Mutating a minibinder against an NAD(P)-binding domain

The target is an NAD(P)-binding domain-containing protein from Euteleostomi, the bony vertebrates. Its sequence, possibly one domain of the protein, is: MKATVNAMKQAKVNRIIAMSSWFSEPNSSTNAGYMVRFLILPMIRSLMNNMYEMETVLSKTEDINWTVVRPSGLTNEPATAKEFLTHEGYFVPYPSEGRLETSISRADVARFMLSLLNSSAWDRKGVSMTTK

The site comprises an exposed strand and the helices on either side. The starting binder has 69 residues: SLRLVERQAERAARAFARQTGRPTRARVEPEPGTPYAVVEIRYVDDPNDVQHFVGDRATGDLAFLILPH

In silico complex, binder last:
């Protein structure tokens, strides 16, 4: 990561958009459902820890305009025109009413990441997201 | 223009080569229907080791994309 950041500075590439995931921070899943906490996350914890290490390095970089995108469970479905639901955190909080989408296609995540190229809303922040 | 993105991609490839000591090669492809181009910087010694960017064809500005495997 540090050699990459140094190369970006030399090339005057000031924008990083990094894909991580919901629950990348180890303690962020304490309020998640039982299946997520005790079955799914342990099976993929090593991958999540690597993503969290990446996020930590980025957050300490002062000269780079970073955004960390934390999508819900990834699928390979086609892109949609659905609006995004976003939250500054490690998952999108469950609503008191209605349903929360717990998956999102890679194509829709790409659509969201492209929108960040001309928006400052998430400059130097981590954003958890899914579709509405 | 695509040429603006190509120029910035070559600059980035040189920066990655300098910082890593590994020769690099840039590849730039326009993304149809968008104002963007896809940029790949590959290491000559390991073509599966790819750095991904998106370039804005209007300005030449690059954004680095860190994607999961």
């Amino acid at each position: 990561m540090k050699a990459t950041v140094n190369a970006m500075k030399q090339a005057k590439v000031n924008r990083i958009i990094a894909m991580s995931s919901w629950f990348s921070e180890p303690n962020s899943s304490t309020n998640a459902g039982y299946m997520v906490r005790f079955l799914i996350l342990p099976m993929i914890r090593s991958l999540m820890n690597n993503m969290y290490e990446m996020e930590t390095v980025l957050s300490k970089t002062e000269d780079i305009n970073w955004t960390v995108v934390r999508p819900s469970g990834l699928t390979n479905e086609p892109a949609t025109a659905k609006e995004f639901l976003t939250h500054e955190g490690y998952f999108v909080p469950y609503p008191s009413e209605g349903r929360l989408e717990t998956s999102i296609s890679r194509a829709d995540v790409a659509r969201f990441m492209l929108s960040l190229l001309n928006s400052s809303a998430w400059d130097r922040k981590g954003v958890s997201m899914t579709t509405k | 223009s695509l040429r603006l993105v190509e120029r910035q991609a070559e600059r980035a490839a040189r920066a990655f080569a300098r910082q890593t000591g590994r020769p690099t090669r840039a590849r730039v492809e326009p993304e149809p229907g968008t104002p963007y181009a896809v940029v790949e910087i590959r290491y000559v010694d390991d073509p599966n080791d790819v750095q991904h960017f998106v370039g804005d064809r209007a300005t030449g500005d690059l954004a680095f994309l860190i994607l999961p495997h």

Binder strand 4 pairs with the target strand, R15 to M19, while binder helix 1 lies against the target's first helix. Every structure and change in binding here is computed, not measured. Each step mutates the current lead, initially the starting binder, and is judged against it.

Step 1. Problem: In helix 1, binder Q19 touches target N6 and A7 and hydrogen-bonds to Q10; in strand 4, binder L62 touches target V13. What do Q19L and L62E do together? Solution: They are predicted to weaken binding greatly and are dropped. No reliable bound structure emerges. Leucine cannot make that hydrogen bond, and glutamate puts charge beside a nonpolar valine, so either could be responsible.

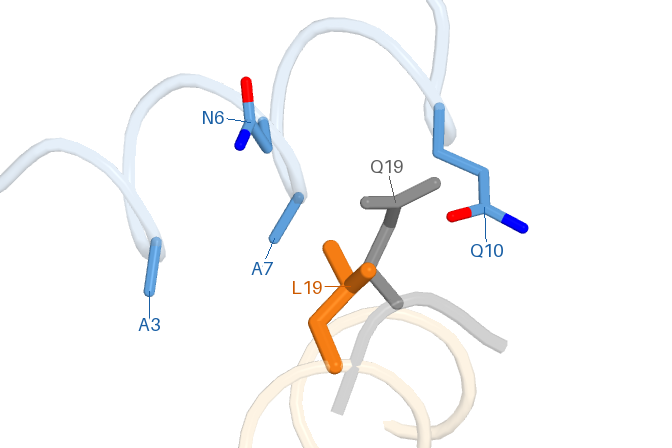
Q19L, with the old side chain in gray, the new one in orange, and target A3, N6, A7 and Q10 in blue. Each close-up shows one of several predicted models, with close polar atoms joined by dashes; the text goes by what most predictions agree on, which may be fewer bonds.

Step 2. Problem: Binder E40, in strand 2, has no consistent contact with the target. Does E40A matter? Solution: Predicted binding is essentially unchanged, and the current lead stays. Alanine makes no regular contact either, so this charge seems dispensable.

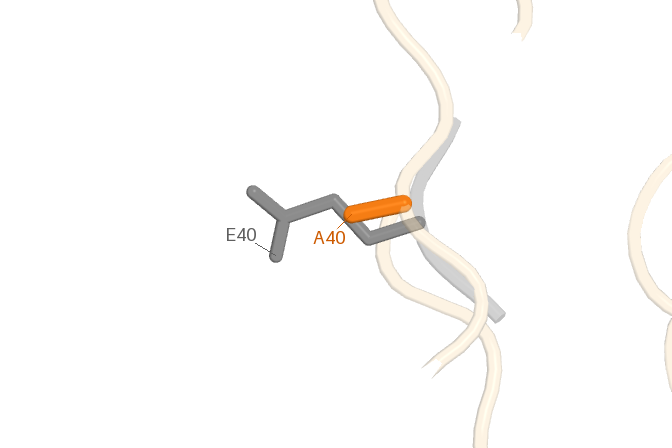
E40A, with no target residue near enough to draw.

Step 3. Problem: Binder L65, in strand 4, rests against target I17. How does L65M compare? Solution: It scores level with the current lead and is not kept. Methionine retains I17 and also reaches target L117. Both nonpolar side chains appear to fit, and the extra contact brings no evident gain.

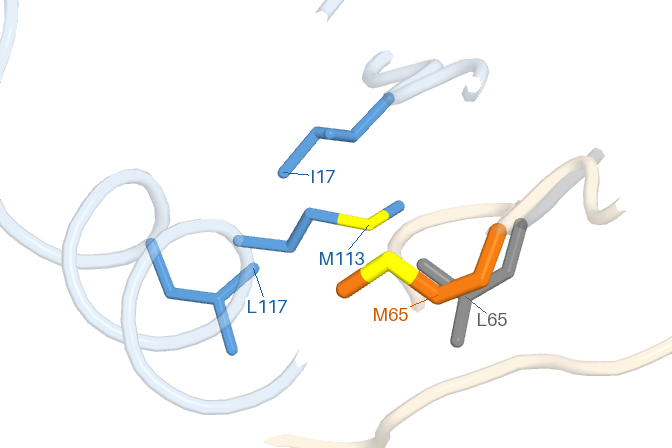
L65M beside target I17, M113 and L117.

Step 4. Problem: Binder F16, in helix 1, touches target T4 and A7, while D56, in strand 3, has no lasting contact. What follows from F16L with D56A? Solution: The pair is predicted to strengthen binding and becomes the current lead. L16 keeps both contacts and adds target M8. Binder F53 also gains M8, though binder V54 loses target L114. Leucine may fit more snugly between the helices, but removing the aspartate could contribute even without direct contact.

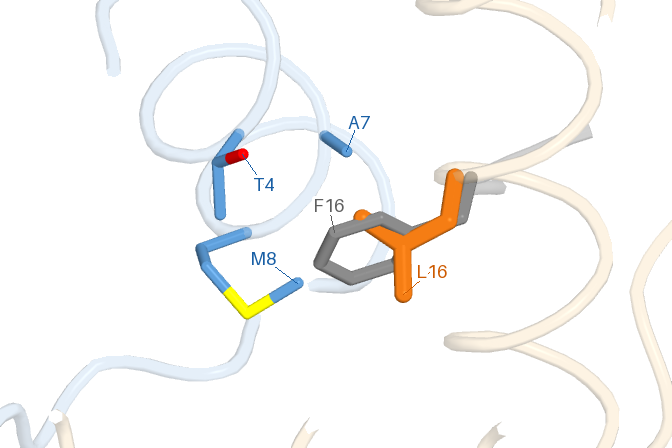
F16L beside target T4, A7 and M8.

Step 5. Problem: Binder L62 sits against target V13. What is the effect of L62M? Solution: This variant is predicted to bind far worse and is discarded. Methionine still touches V13, and binder Q8 and V54 even gain contacts, so the contacts do not explain the drop. Leucine's branched shape may matter here.

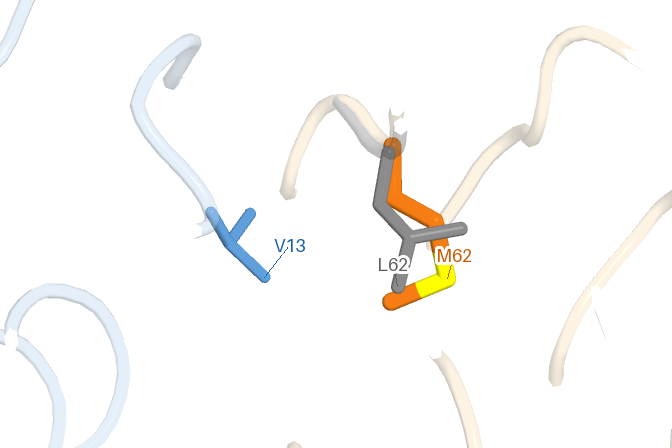
L62M beside target V13.

Step 6. Problem: Binder L16 touches target T4, A7 and M8. Binder Q19 touches target A3, N6 and A7 and hydrogen-bonds to Q10, while the binder's terminal H69 makes no regular contact. How do L16Q, Q19R and H69V fare? Solution: They underperform badly in silico and are dropped. The model finds no dependable placement. A polar amide in leucine's nonpolar niche is a plausible cause, though the other mutations cannot be excluded.

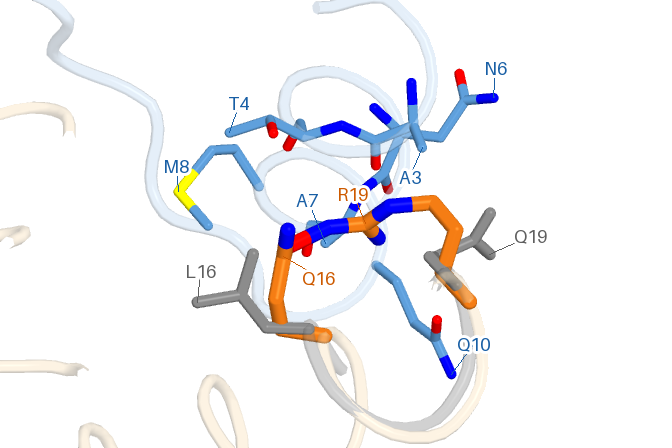
Q19R and L16Q overlaid on the current lead's pose, with target A3, T4, N6, A7, M8 and Q10.

Step 7. Problem: Binder F64, in strand 4, contacts target T4, M8 and I16, and its backbone hydrogen-bonds to target R15 and I17. What does F64L change? Solution: It is expected to make little difference, and the current lead remains. Leucine loses T4 but preserves M8, I16 and the backbone bonds, suggesting that an aromatic ring is optional.

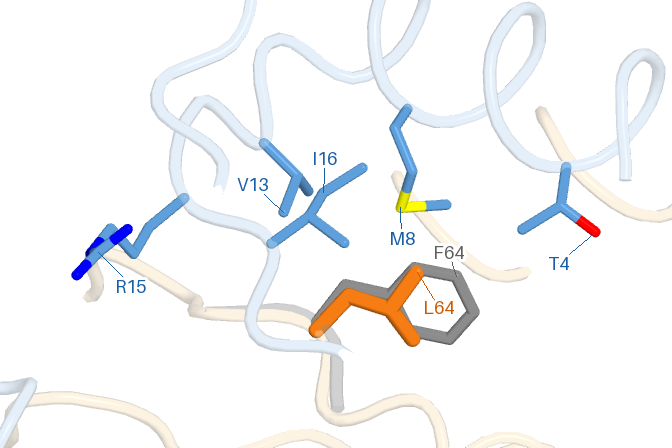
F64L among target T4, M8, V13, R15 and I16.

Step 8. Problem: Binder F64 lies against target T4, M8 and I16, and binder L65 against target I17. What happens with F64V and L65Y? Solution: The variant scores far below the current lead and is set aside. Its bound position is uncertain. Valine may be too short to fill the space, or tyrosine too bulky for the strand's other face.

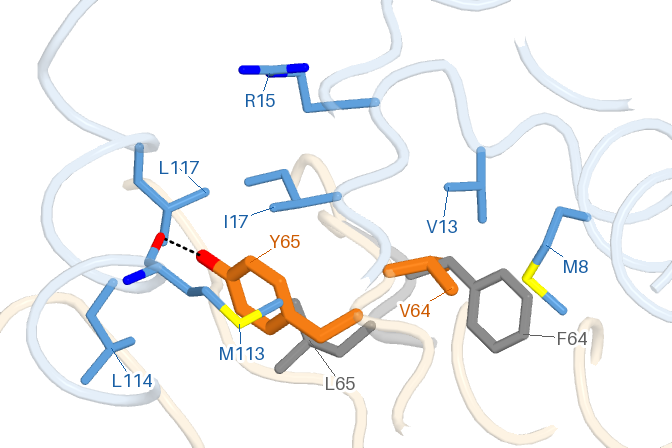
F64V and L65Y with target M8, V13, R15, I17, M113, L114 and L117.

Step 9. Problem: Binder F53, in strand 3, touches target M8 and V13; binder L67, in the final loop, touches target M113. What comes of F53M and L67M? Solution: Together they are expected to hurt considerably, so neither is kept. No trustworthy complex is obtained. Methionine is nonpolar but flexible, and may lack the shape needed at one or both positions.

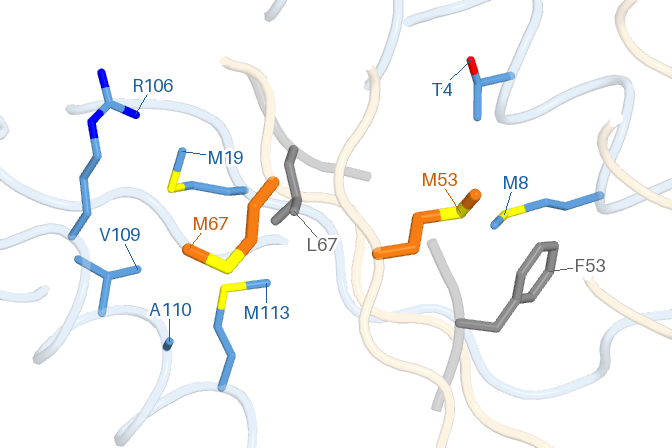
L67M and F53M with target residues including M8, M19 and M113.

Step 10. Problem: Binder A63, L65 and L67 touch target R15, I17 and M113, respectively. What do A63P, L65E and L67F do? Solution: They are predicted to weaken binding sharply and are discarded. The binder has no convincing docked position. Proline can distort a paired strand, glutamate suits a nonpolar surface poorly, and phenylalanine adds bulk; any could contribute.

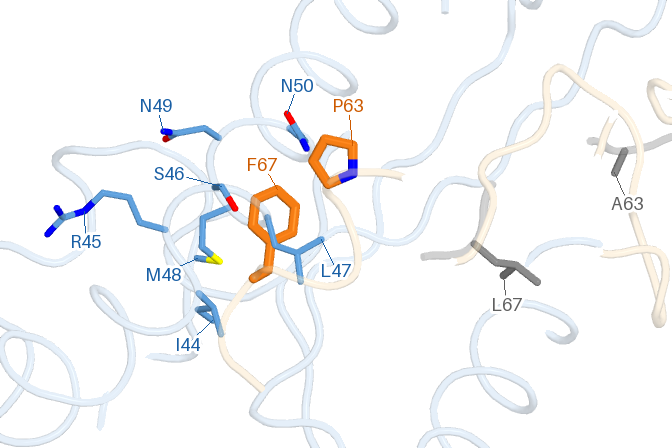
L67F and A63P overlaid on the current lead's pose, with target I44 to N50.

Step 11. Problem: In helix 1, binder A12 grazes target A11 and V13, while L16 touches target T4, A7 and M8. How does A12T with L16F compare? Solution: The pair underperforms in silico and is dropped. T12 meets A11, but position 16 and binder F53 both lose M8, and binder I66 loses target M1. The M8 changes reverse those of step 4, hinting that leucine suits position 16, though threonine's effect is not separated.

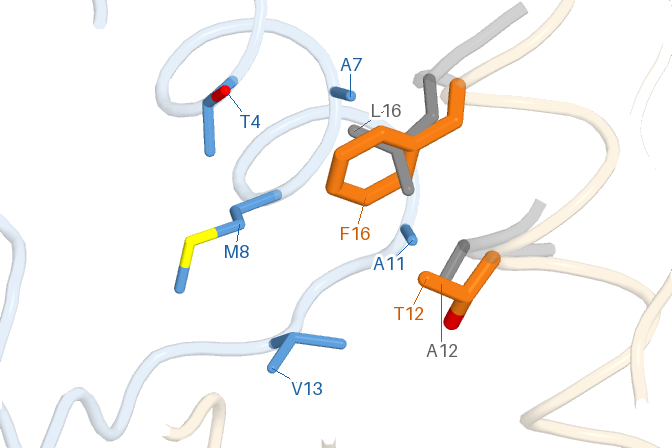
L16F and A12T beside target T4, A7, M8, A11 and V13.

Step 12. Problem: Binder A12 skims target A11 and V13, binder D61 in strand 4 has no regular partner, and binder F64 touches target T4, M8 and I16. What results from A12V, D61R and F64L? Solution: The trio outperforms the current lead in silico and replaces it. V12 settles against A11, R61 brushes target L117, and L64 keeps phenylalanine's contacts. Binder Y36 gains target L114, including a hydrogen bond to its backbone. Binder L16 trades T4 and M8 for target A3, and binder R11 loses A11. Since F64L alone is neutral, the gain probably involves valine's packing, the charge reversal, or the combination.

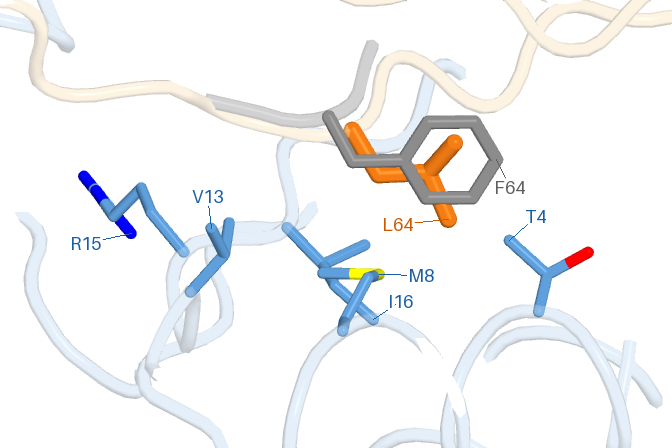
F64L with target T4, M8, V13, R15 and I16.

Step 13. Problem: Binder A15, in helix 1, touches target A7; binder Q51, in strand 3, hydrogen-bonds to target T4. What do A15V and Q51T yield? Solution: The variant is predicted to bind worse and is not retained. V15 adds target Q10, to which binder Q19 now hydrogen-bonds, but T51 scarcely reaches T4, and binder A56 loses target L117. The missing bond to T4, or valine's poor fit in helices, may outweigh the gains.

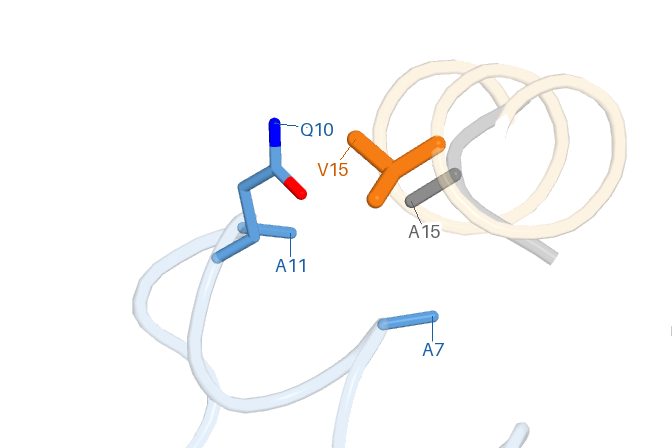
A15V beside target A7, Q10 and A11.

Step 14. Problem: Binder A15 touches target A7, R61 brushes target L117, and L64 contacts target T4, M8 and I16. How do A15Y, R61K and L64Q fare? Solution: They score well below the current lead, which stands. Y15 adds target Q10 and A11, binder L16 shifts from target A3 and A7 to M8, and K61 has no consistent contact. Q64 keeps the backbone bonds but loses T4 and I16. Polarity in this nonpolar pocket is a likely cost, although tyrosine may also displace the helix.

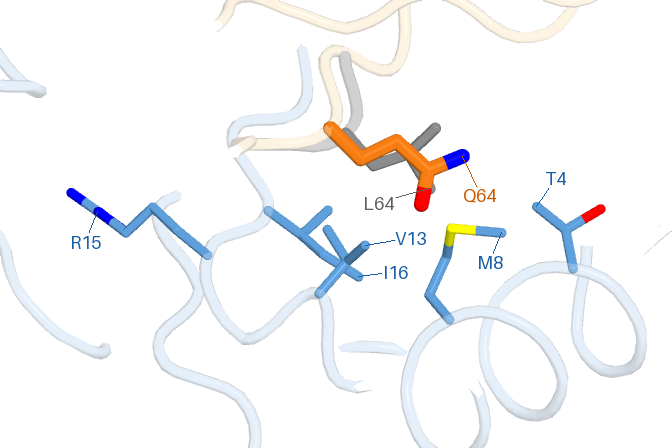
L64Q among target T4, M8, V13, R15 and I16.

Step 15. Problem: Binder Q19 touches target N6 and A7, F53 touches target M8, and A63 touches target R15 and I17. What is the effect of Q19H, F53Y and A63S? Solution: A large loss of binding is predicted, and all three are dropped. H19 adds a hydrogen bond to target Q10, but Y53 only grazes target T4 and M8, S63 loses I17, and binder Y36 trades target L114 for N118. The two new hydroxyl groups may disrupt nonpolar packing.

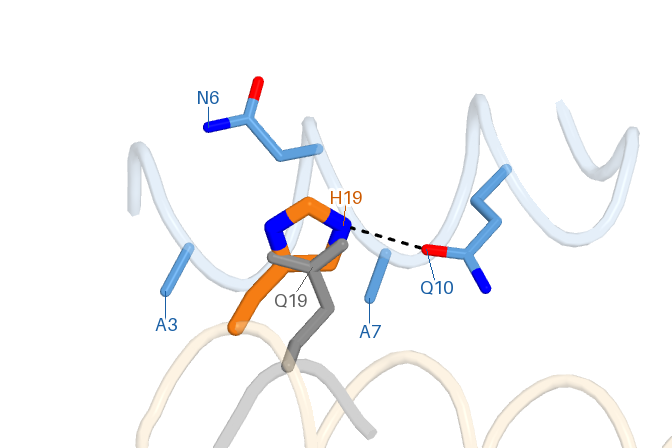
Q19H beside target A3, N6, A7 and Q10.

Step 16. Problem: Binder A15 rests on target A7, and binder L65 now only skims target I17 and M113. What about A15L with L65A? Solution: This pair is expected to hurt substantially and is not kept. L15 adds target Q10 and A11, while A65 merely grazes I17. Binder V12, A56 and L67 lose target A11, L117 and M19, respectively. Extra bulk may shift the helix, or alanine may leave a gap beside the strand.

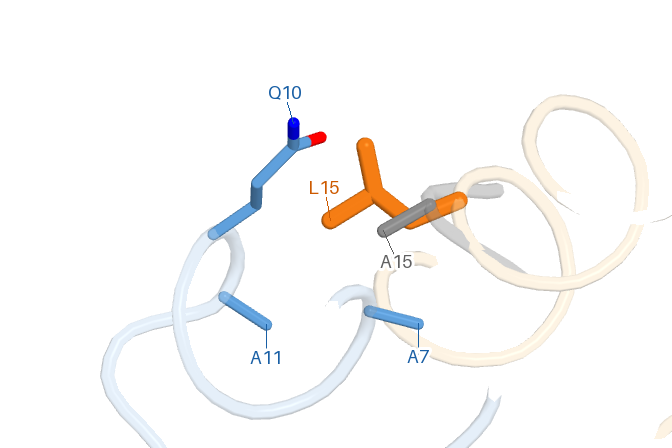
A15L beside target A7, Q10 and A11.

Step 17. Problem: Binder T20, in helix 1, lightly brushes target A3. What does T20F do? Solution: It is predicted to bind much worse, so the current lead holds. The ring contacts target A3 and T4, but binder L16 loses A3, F53 loses target M8, and A56 loses target L117. It seems to wedge its neighbours out of place.

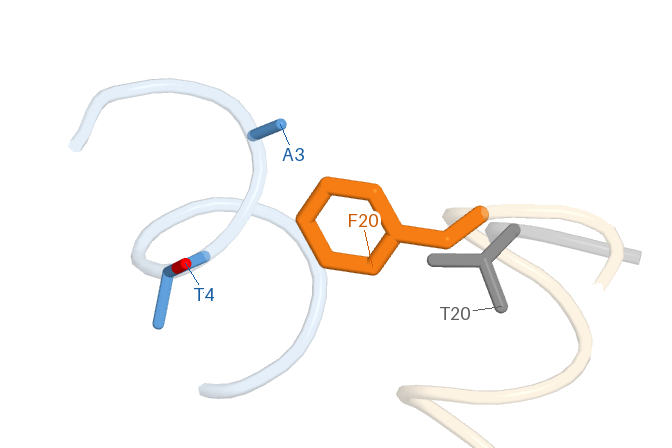
T20F beside target A3 and T4.

Step 18. Problem: Binder V54, in strand 3, contacts target L114 and L117. How does V54A compare? Solution: It is expected to help and is carried forward. Alanine keeps only L117. Binder Y36 gains target S115 and N118 while losing its hydrogen bond to L114, and binder A56 and L67 lose target L117 and M19, respectively. The smaller side chain may let Y36 lie more fully along this target helix.

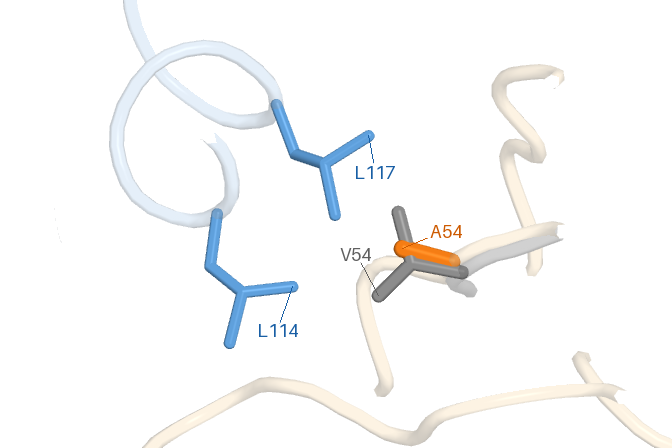
V54A beside target L114 and L117.

The best design overall carries A12V, F16L, V54A, D56A, D61R and F64L. It has a confidently modelled interface and is predicted to bind far better than the starting binder. Its sequence is: SLRLVERQAERVARALARQTGRPTRARVEPEPGTPYAVVEIRYVDDPNDVQHFAGARATGRLALLILPH

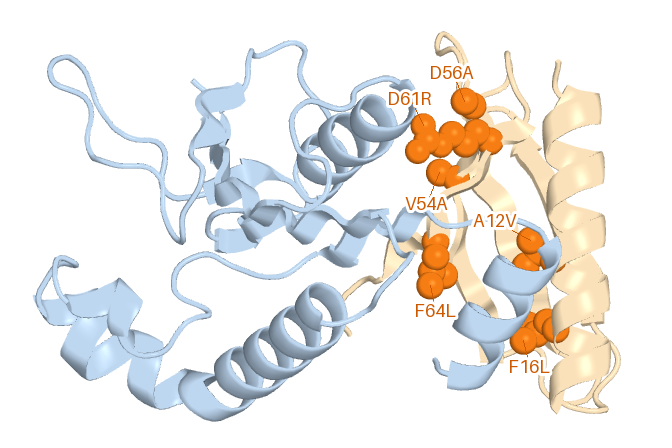
The final complex, with the target pale blue, the binder pale orange, and side chains that differ from the start as orange spheres.

For this target, the predictions favor a paired strand with nonpolar side chains on both faces. Binder positions 64 and 66 hydrogen-bond through their backbones to target R15, I17 and M19. Leucine or phenylalanine suits 64, leucine or methionine suits 65, and 62 prefers leucine to methionine. Binder I66, never varied, covers target M1, I16 and A18, and binder L67 meets target M113.

Against the target's first helix, the favored design has V12, A15, L16 and Q19, supported by F53 on target M8 and Q51 hydrogen-bonded to target T4. On the other flank, a small residue at binder position 54 is favored, with Y36 along target L114 to N118.

The predictions argue against a large ring at 20. Less certainly, because the mutations come in groups, they disfavor enlarging 15, replacing Q19 or F53, polar residues at 16 and 62 to 65, and proline in the paired strand. Added contacts alone are a poor guide: the fit of neighbouring residues appears to matter too.